Student: The target is a DUF2513 domain-containing protein, with this sequence: MKRNFDLIRHILLKIEESDSERMTIDDFVTDEYSPKEISFHIRLLLDVNYIEATSIRTLGSPFEEFIVQRITMFGYEYLDSVRDPKIWTETKAKLQKATSSVSLEIVKSVATKIISGMLGI

The starting design is an 85-residue minibinder: GFYYKVEIEQNNNTWVIAAVHDSKTDKLLALELELNGEKLDLNDYEITFEIERLKDKKIFVTQTIIDKDGKEVELDYIAYIQEIQ

Where do they meet?

Tutor: Every structure and outcome here is a computed prediction, untested by experiment. The binder's first strand pairs through backbone hydrogen bonds with target S55, R57 and L59, placing binder V6 and I8 against target I56. Its fifth and sixth strands cover target R22, T24, E65 and I67 and reach the loop around target G60.

Student: Is there any binding penalty from Q82H?

Tutor: None; it's a predicted bonus. On the sixth strand, binder Q82 only grazes target L59. Histidine rests against that leucine and hydrogen-bonds to its backbone, so a ring with polar nitrogens seems to suit both parts of it. This becomes the working design.

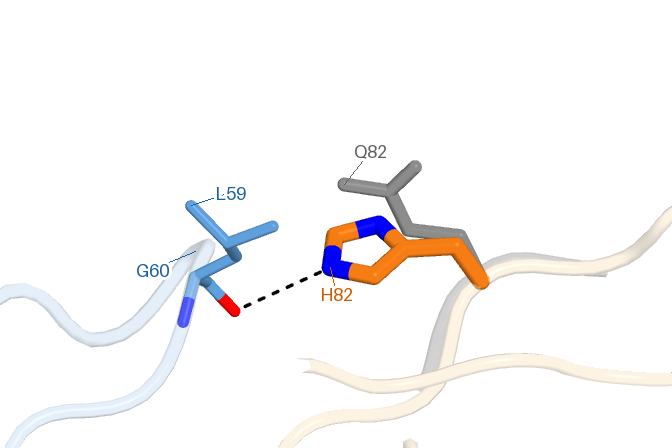
Q82H near target L59 and G60, with the old side chain gray, the new one orange and target residues blue. Dashes in these pictures mark polar contacts in a single prediction; a bond that most other predictions lack is treated as absent in the text.

Student: Following K58P and A79K, how does the binder compare with the working design?

Tutor: It is predicted to bind far worse, so both are dropped. Binder K58 forms a salt bridge with target D26, and binder A79 brushes target T58; the mutant has no reliable placement. Proline removes the charge and may disrupt the fifth strand, though either mutation could be responsible.

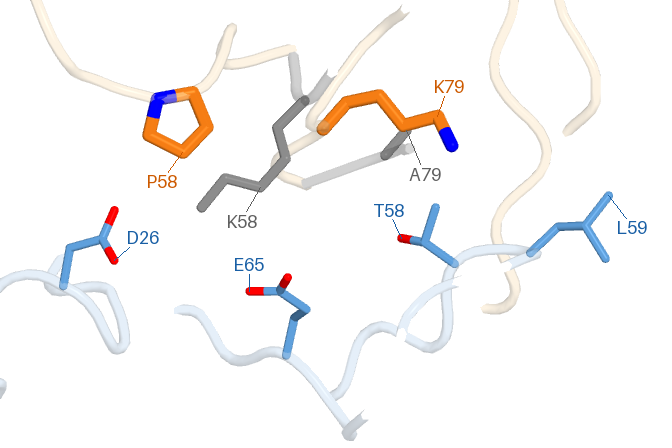
A79K and K58P, with target D26, T58, L59 and E65.

Student: Do Y3F, K5Y and Y80L together help or hurt?

Tutor: They help predicted binding, and all three are kept. On the first strand, F3 gains a light touch on target L59, while Y5 retains lysine's packing and backbone pairing there but loses a hydrogen bond to target T58. Binder L80 still meets target T58 and G60, giving up tyrosine's contacts with S61 and E65, and binder K58 now bridges to that glutamate. More hydrophobic surroundings may suit target L59, but no single mutation can take the credit.

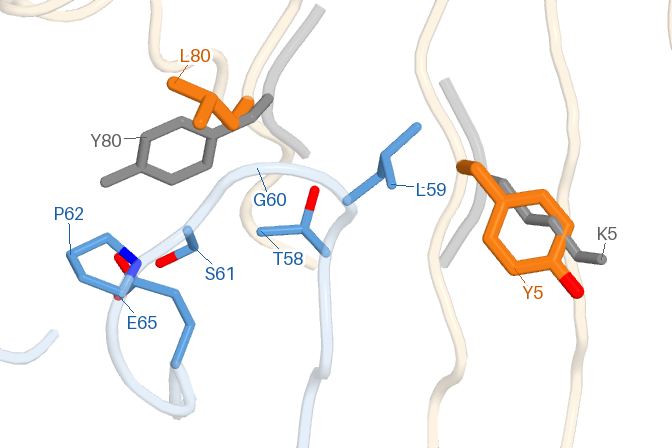
Y80L and K5Y, with target T58 through P62 and E65.

Student: What's the verdict on Q10K: tighter, looser or the same?

Tutor: Far looser in the prediction, so Q10 stays. This first-strand glutamine hydrogen-bonds to target T54, and with lysine no dependable complex emerges. An amide can both donate and accept hydrogen bonds, and a longer, charged donor probably fits poorly.

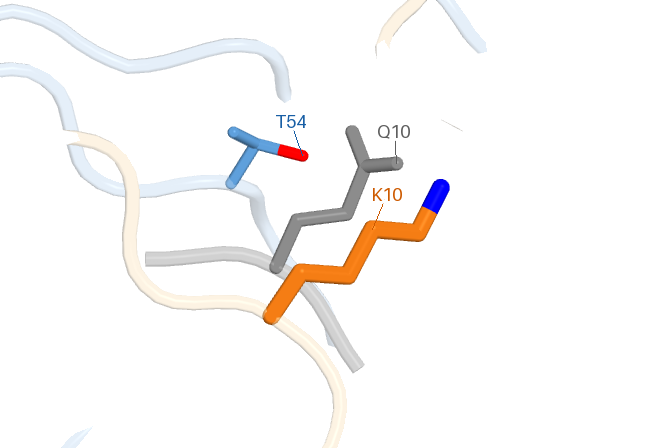
Q10K overlaid on the earlier design's pose, beside target T54.

Student: Does L35H sacrifice binding strength?

Tutor: Yes, much predicted strength is lost, and the design is set aside. Binder L35, on the third strand, has no lasting target contact, yet the mutant's placement is uncertain. Contacts don't explain this; histidine might disturb the binder's own packing.

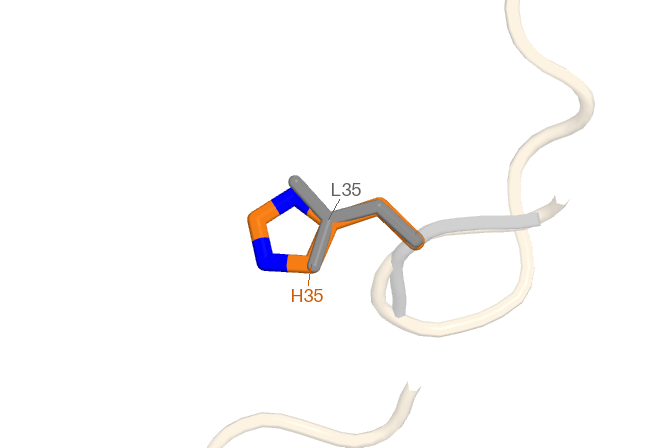
L35H, with no target residue close enough to draw.

Student: Is I78K with H82Y a downgrade from the working design?

Tutor: Yes, a large predicted downgrade, and neither is kept. Binder I78 lies against target T24, E65 and I67, while binder H82 bonds to the backbone of target L59. The mutant finds no convincing arrangement. Burying lysine's charge could be costly, as could losing histidine's hydrogen bond.

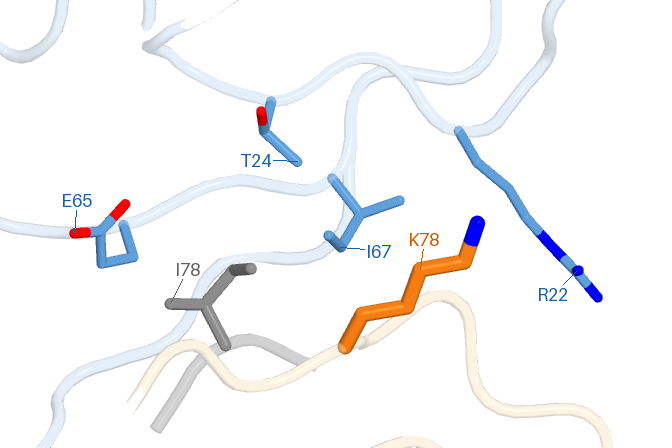
I78K overlaid on the earlier design's pose, with target R22, T24, E65 and I67.

Student: Any binding penalty from K27E?

Tutor: None predicted, and no bonus either. Neither residue at this binder loop position holds a target contact, which may be why reversing the charge matters little. Binder Y5 gains a backbone hydrogen bond to target T58, but the working design stands.

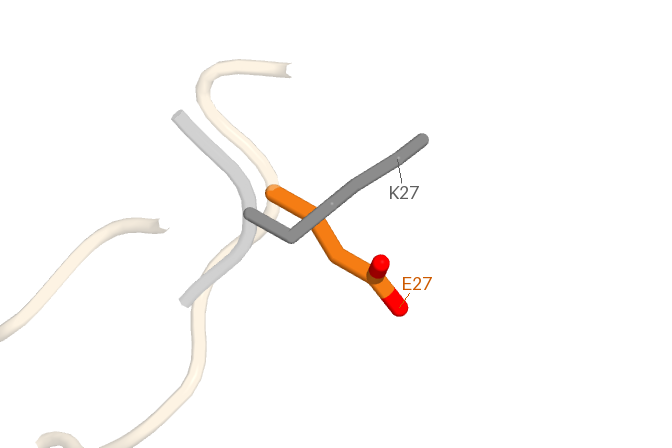
K27E, with no target residue within drawing distance.

Student: How does the binder compare after E74Q and Y77F?

Tutor: It is expected to bind comparably, so neither is adopted. On the sixth strand, Q74 loses glutamate's salt bridge to target R22, while F77 sits against target I56 as tyrosine does. Binder H82 also stops packing against target L59. That salt bridge and the tyrosine hydroxyl look dispensable, at least together.

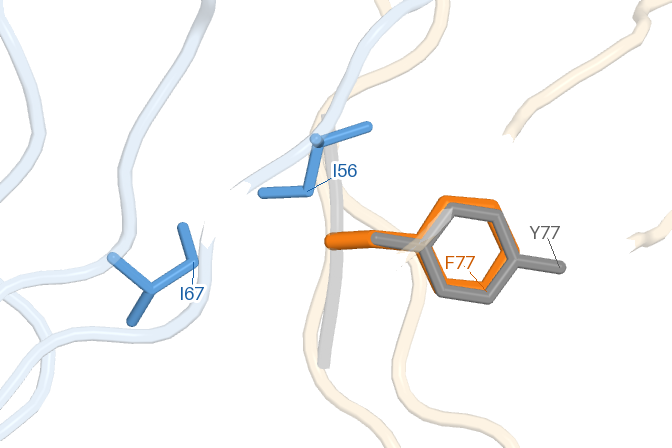
Y77F, with target I56 and I67.

Student: Do V6T, K58R and Y77L help or hurt?

Tutor: They hurt predicted binding greatly and are discarded. Binder T6 trades valine's packing against target I56 and T58 for a hydrogen bond to T58. Binder R58 bridges to target D26 instead of E65, and binder L77 loses target I56. Although binder Q10 gains packing against target T54, binder F60 loses target R22 and I67, and binder I78 loses target T24. The new contacts apparently cannot replace so much packing.

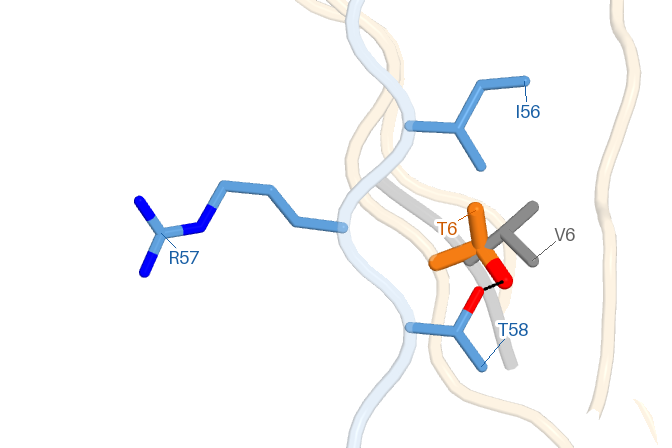
V6T, with target I56, R57 and T58.

Student: And H82R: tighter, looser or the same?

Tutor: Looser, as modelled, so H82 remains. Arginine only skims target L59, losing histidine's packing and hydrogen bond, though binder Y5 gains a backbone bond to target T58. Glutamine also makes little contact here, suggesting that the compact ring fits better than a flexible polar chain.

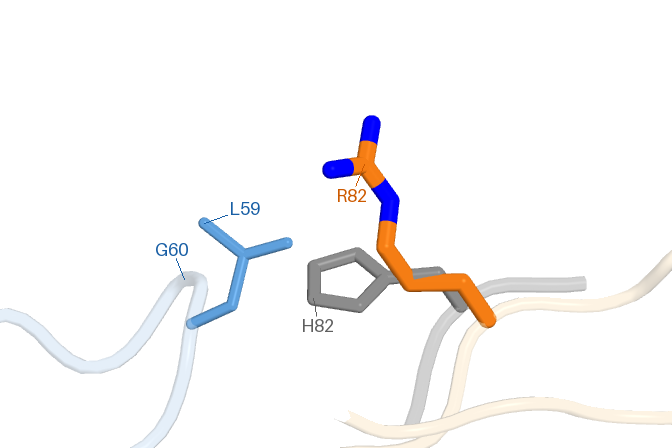
H82R, with target L59 and G60.

Student: Does I8S sacrifice binding strength?

Tutor: Yes, predicted strength falls sharply, and I8 is retained. That first-strand isoleucine rests against target I56, whereas the serine mutant has no trustworthy bound position. Serine is probably too small and polar to cover this hydrophobic spot.

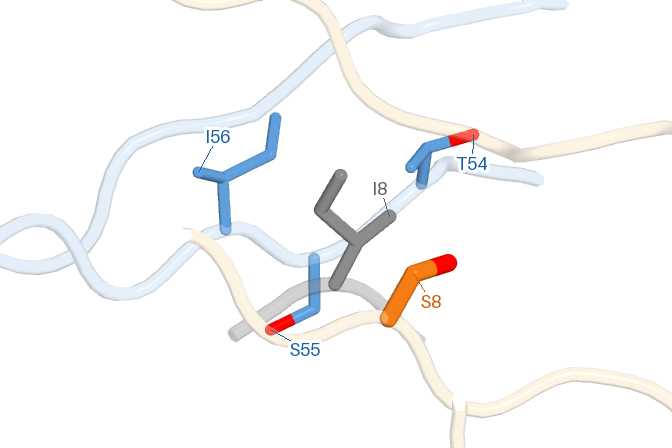
I8S overlaid on the earlier design's pose, with target T54, S55 and I56.

Student: Should D76E with A79V count as a downgrade?

Tutor: Yes, a large one in the prediction, so both are rejected. Binder D76 forms a salt bridge with target R22; the longer glutamate merely brushes R22, T54, I56 and I67. Binder V79 packs more fully against target T58 than alanine, and binder Y5 gains a backbone bond there. However, binder V6 and I8 lose target I56, and binder I78 loses target E65. The added bulk may shift the whole sheet.

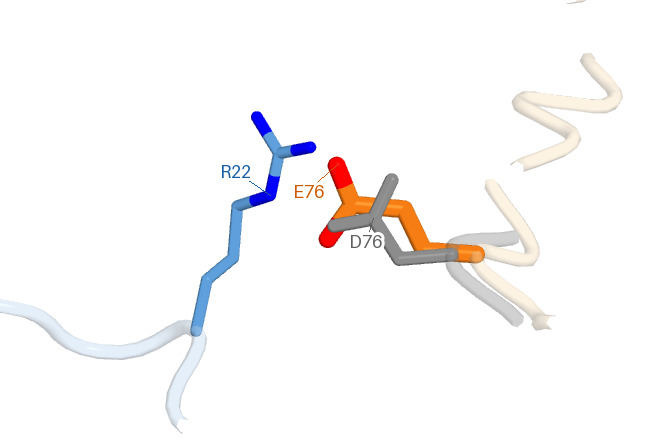
D76E, with target R22.

Student: Any penalty from F3H, V6L and F60S?

Tutor: Yes, a heavy predicted penalty, and none is kept. In the working design, F3 grazes target L59, V6 meets target I56 and T58, and F60 covers target R22, T24 and I67. The mutant cannot be placed reliably. Losing the broad ring at binder position 60 is a plausible cause, but the other mutations may contribute.

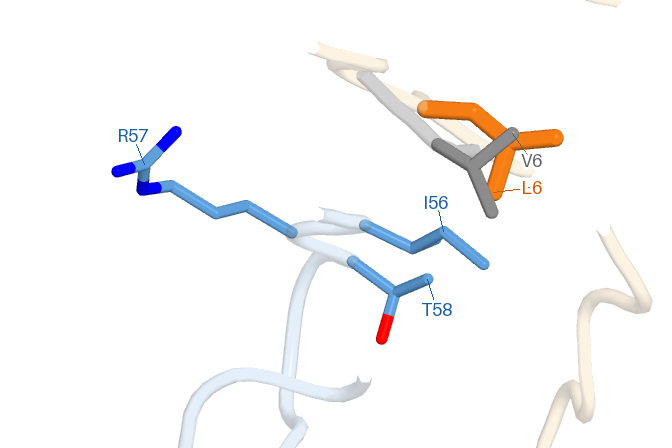
V6L, with target I56, R57 and T58.

Student: Following F3W and I78Y, how does binding compare?

Tutor: It is predicted to be far worse, so the working design is unchanged. Both mutations enlarge binder side chains, one beside target L59 and the other against target T24, E65 and I67, and no clear bound arrangement results. Position 78 may need a compact hydrophobic residue, though neither tyrosine nor lysine appears there as a lone mutation.

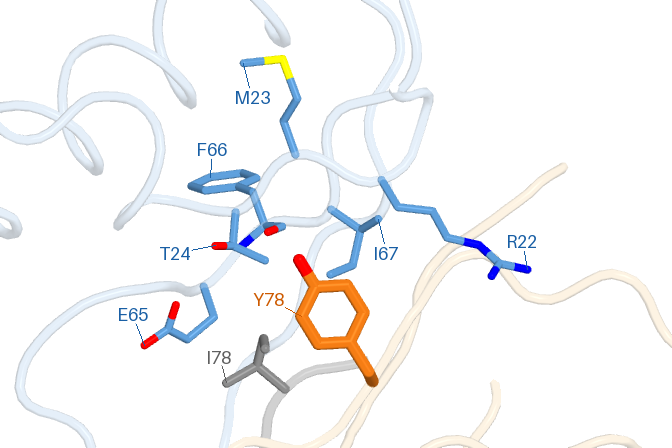
I78Y overlaid on the earlier design's pose, with target R22 through T24 and E65 through I67.

Student: Does L35H with L42P help or hurt?

Tutor: It helps predicted binding, and both join the working design. Neither the strand position 35 nor the loop position 42 steadily touches the target, before or after. Elsewhere, binder F3 settles against target L59 as binder H82 loses that packing, binder Y5 gains a backbone bond to target T58, and binder Q10 packs against target T54. Since L35H alone fares so badly, proline may change how the fold accommodates histidine. Direct contacts don't explain it, and the effect of L42P alone is unknown.

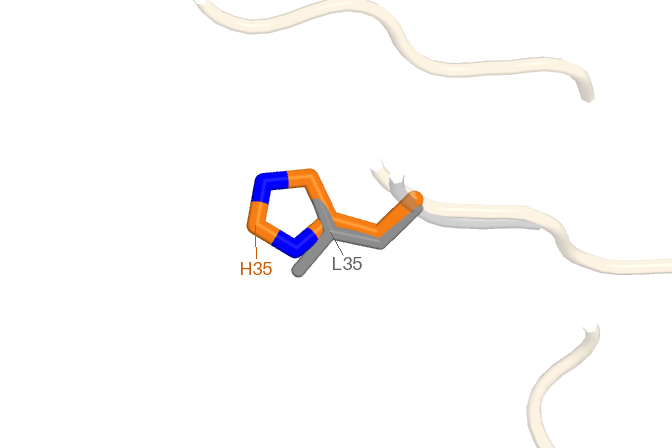
L35H, with no target residue near enough to show.

Student: What's the verdict on V73T?

Tutor: The same predicted binding, so V73 stays. Valine and threonine have similar shapes, and neither engages the target from this sixth-strand position. Binder F3 loses its packing against target L59 at no evident cost.

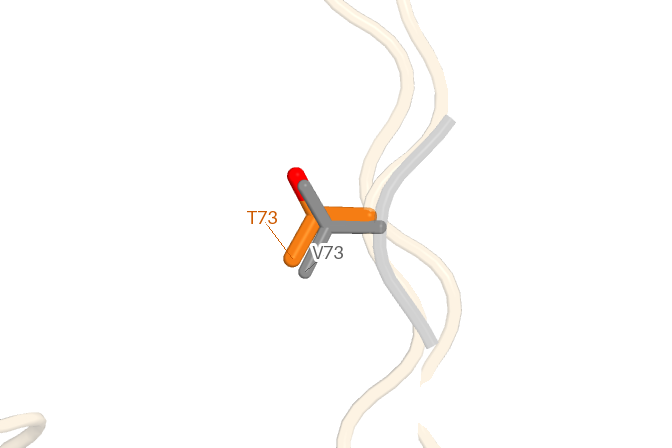
V73T, with no target residue close enough to draw.

Student: Do V20I, K27E and N43D sacrifice strength?

Tutor: No, predicted strength is preserved, though they aren't carried forward. Binder position 20 is on the second strand and the others are in loops, all without steady target contacts in either form. Again, binder F3 loses its packing against target L59.

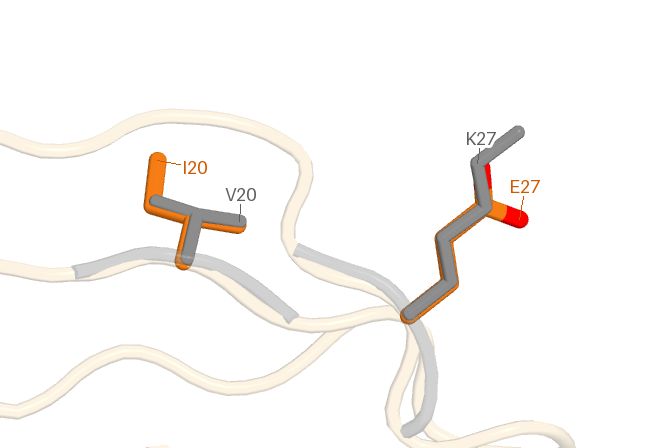
V20I and K27E, with no target residue within drawing distance.

Student: Is V20I with E46D a downgrade?

Tutor: No, the prediction is essentially a lateral move, and the working design stands. These conservative mutations on the second and fourth strands neither make nor remove a lasting target contact, which probably explains their small effect.

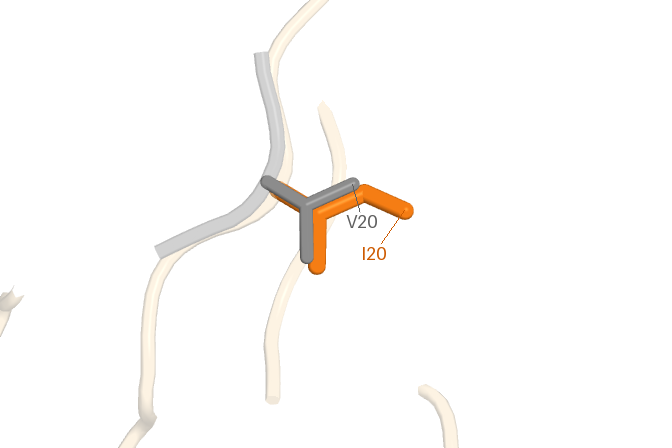
V20I, with no target residue near enough to show.

Student: Any binding penalty from E7K, E9Q and F60V?

Tutor: Yes, a predicted penalty, so they are left out. Binder K7 and Q9 preserve the backbone pairing with target R57 and S55. Binder V60, however, loses phenylalanine's contacts with target R22, T24 and I67, and binder I8 loses target I56. Valine may be too short to span the patch, although the charge changes could also matter.

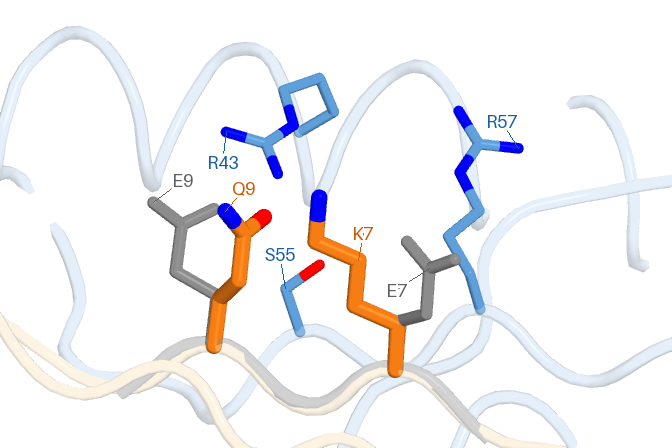
E9Q and E7K, with target R43, S55 and R57.

Student: Which design comes out best overall?

Tutor: The one carrying Y3F, K5Y, L35H, L42P, Y80L and Q82H. It has a confidently modelled interface and is predicted to bind far better than the start. Its sequence is: GFFYYVEIEQNNNTWVIAAVHDSKTDKLLALELEHNGEKLDPNDYEITFEIERLKDKKIFVTQTIIDKDGKEVELDYIALIHEIQ

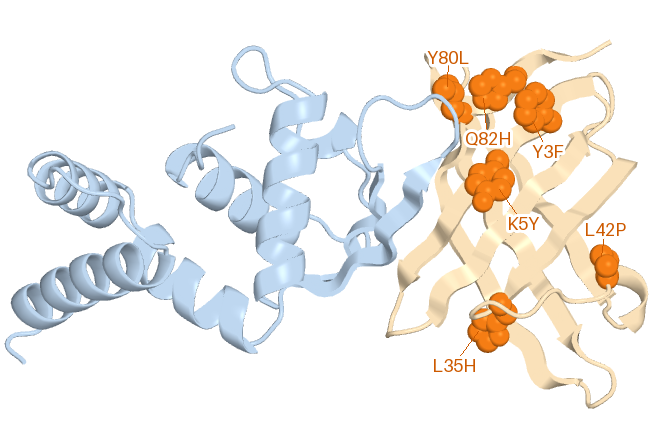
The whole final complex, with the target pale blue, the binder pale orange and side chains that differ from the start as orange spheres.

Student: So what does this target want from a binder?

Tutor: The predictions favor a strand paired along target S55 to L59, with hydrophobic binder V6 and I8 and an aromatic residue at 77 around target I56, and binder Q10's amide at target T54. Beside these, they favor binder F60's broad ring and I78's branched side chain over target T24 and I67, with the short acid of binder D76 at target R22 and binder K58 near target E65. At the target's L59 and G60 loop, the favored binder combination is F3, Y5, L80 and H82.

Single mutations support binder I8, Q10 and H82; the other preferences are inferred from combinations. The predictions argue against shrinking the central hydrophobic residues, making them polar, or crowding the sixth strand. They also favor keeping binder H35 paired with P42, since even residues away from the interface can depend on each other.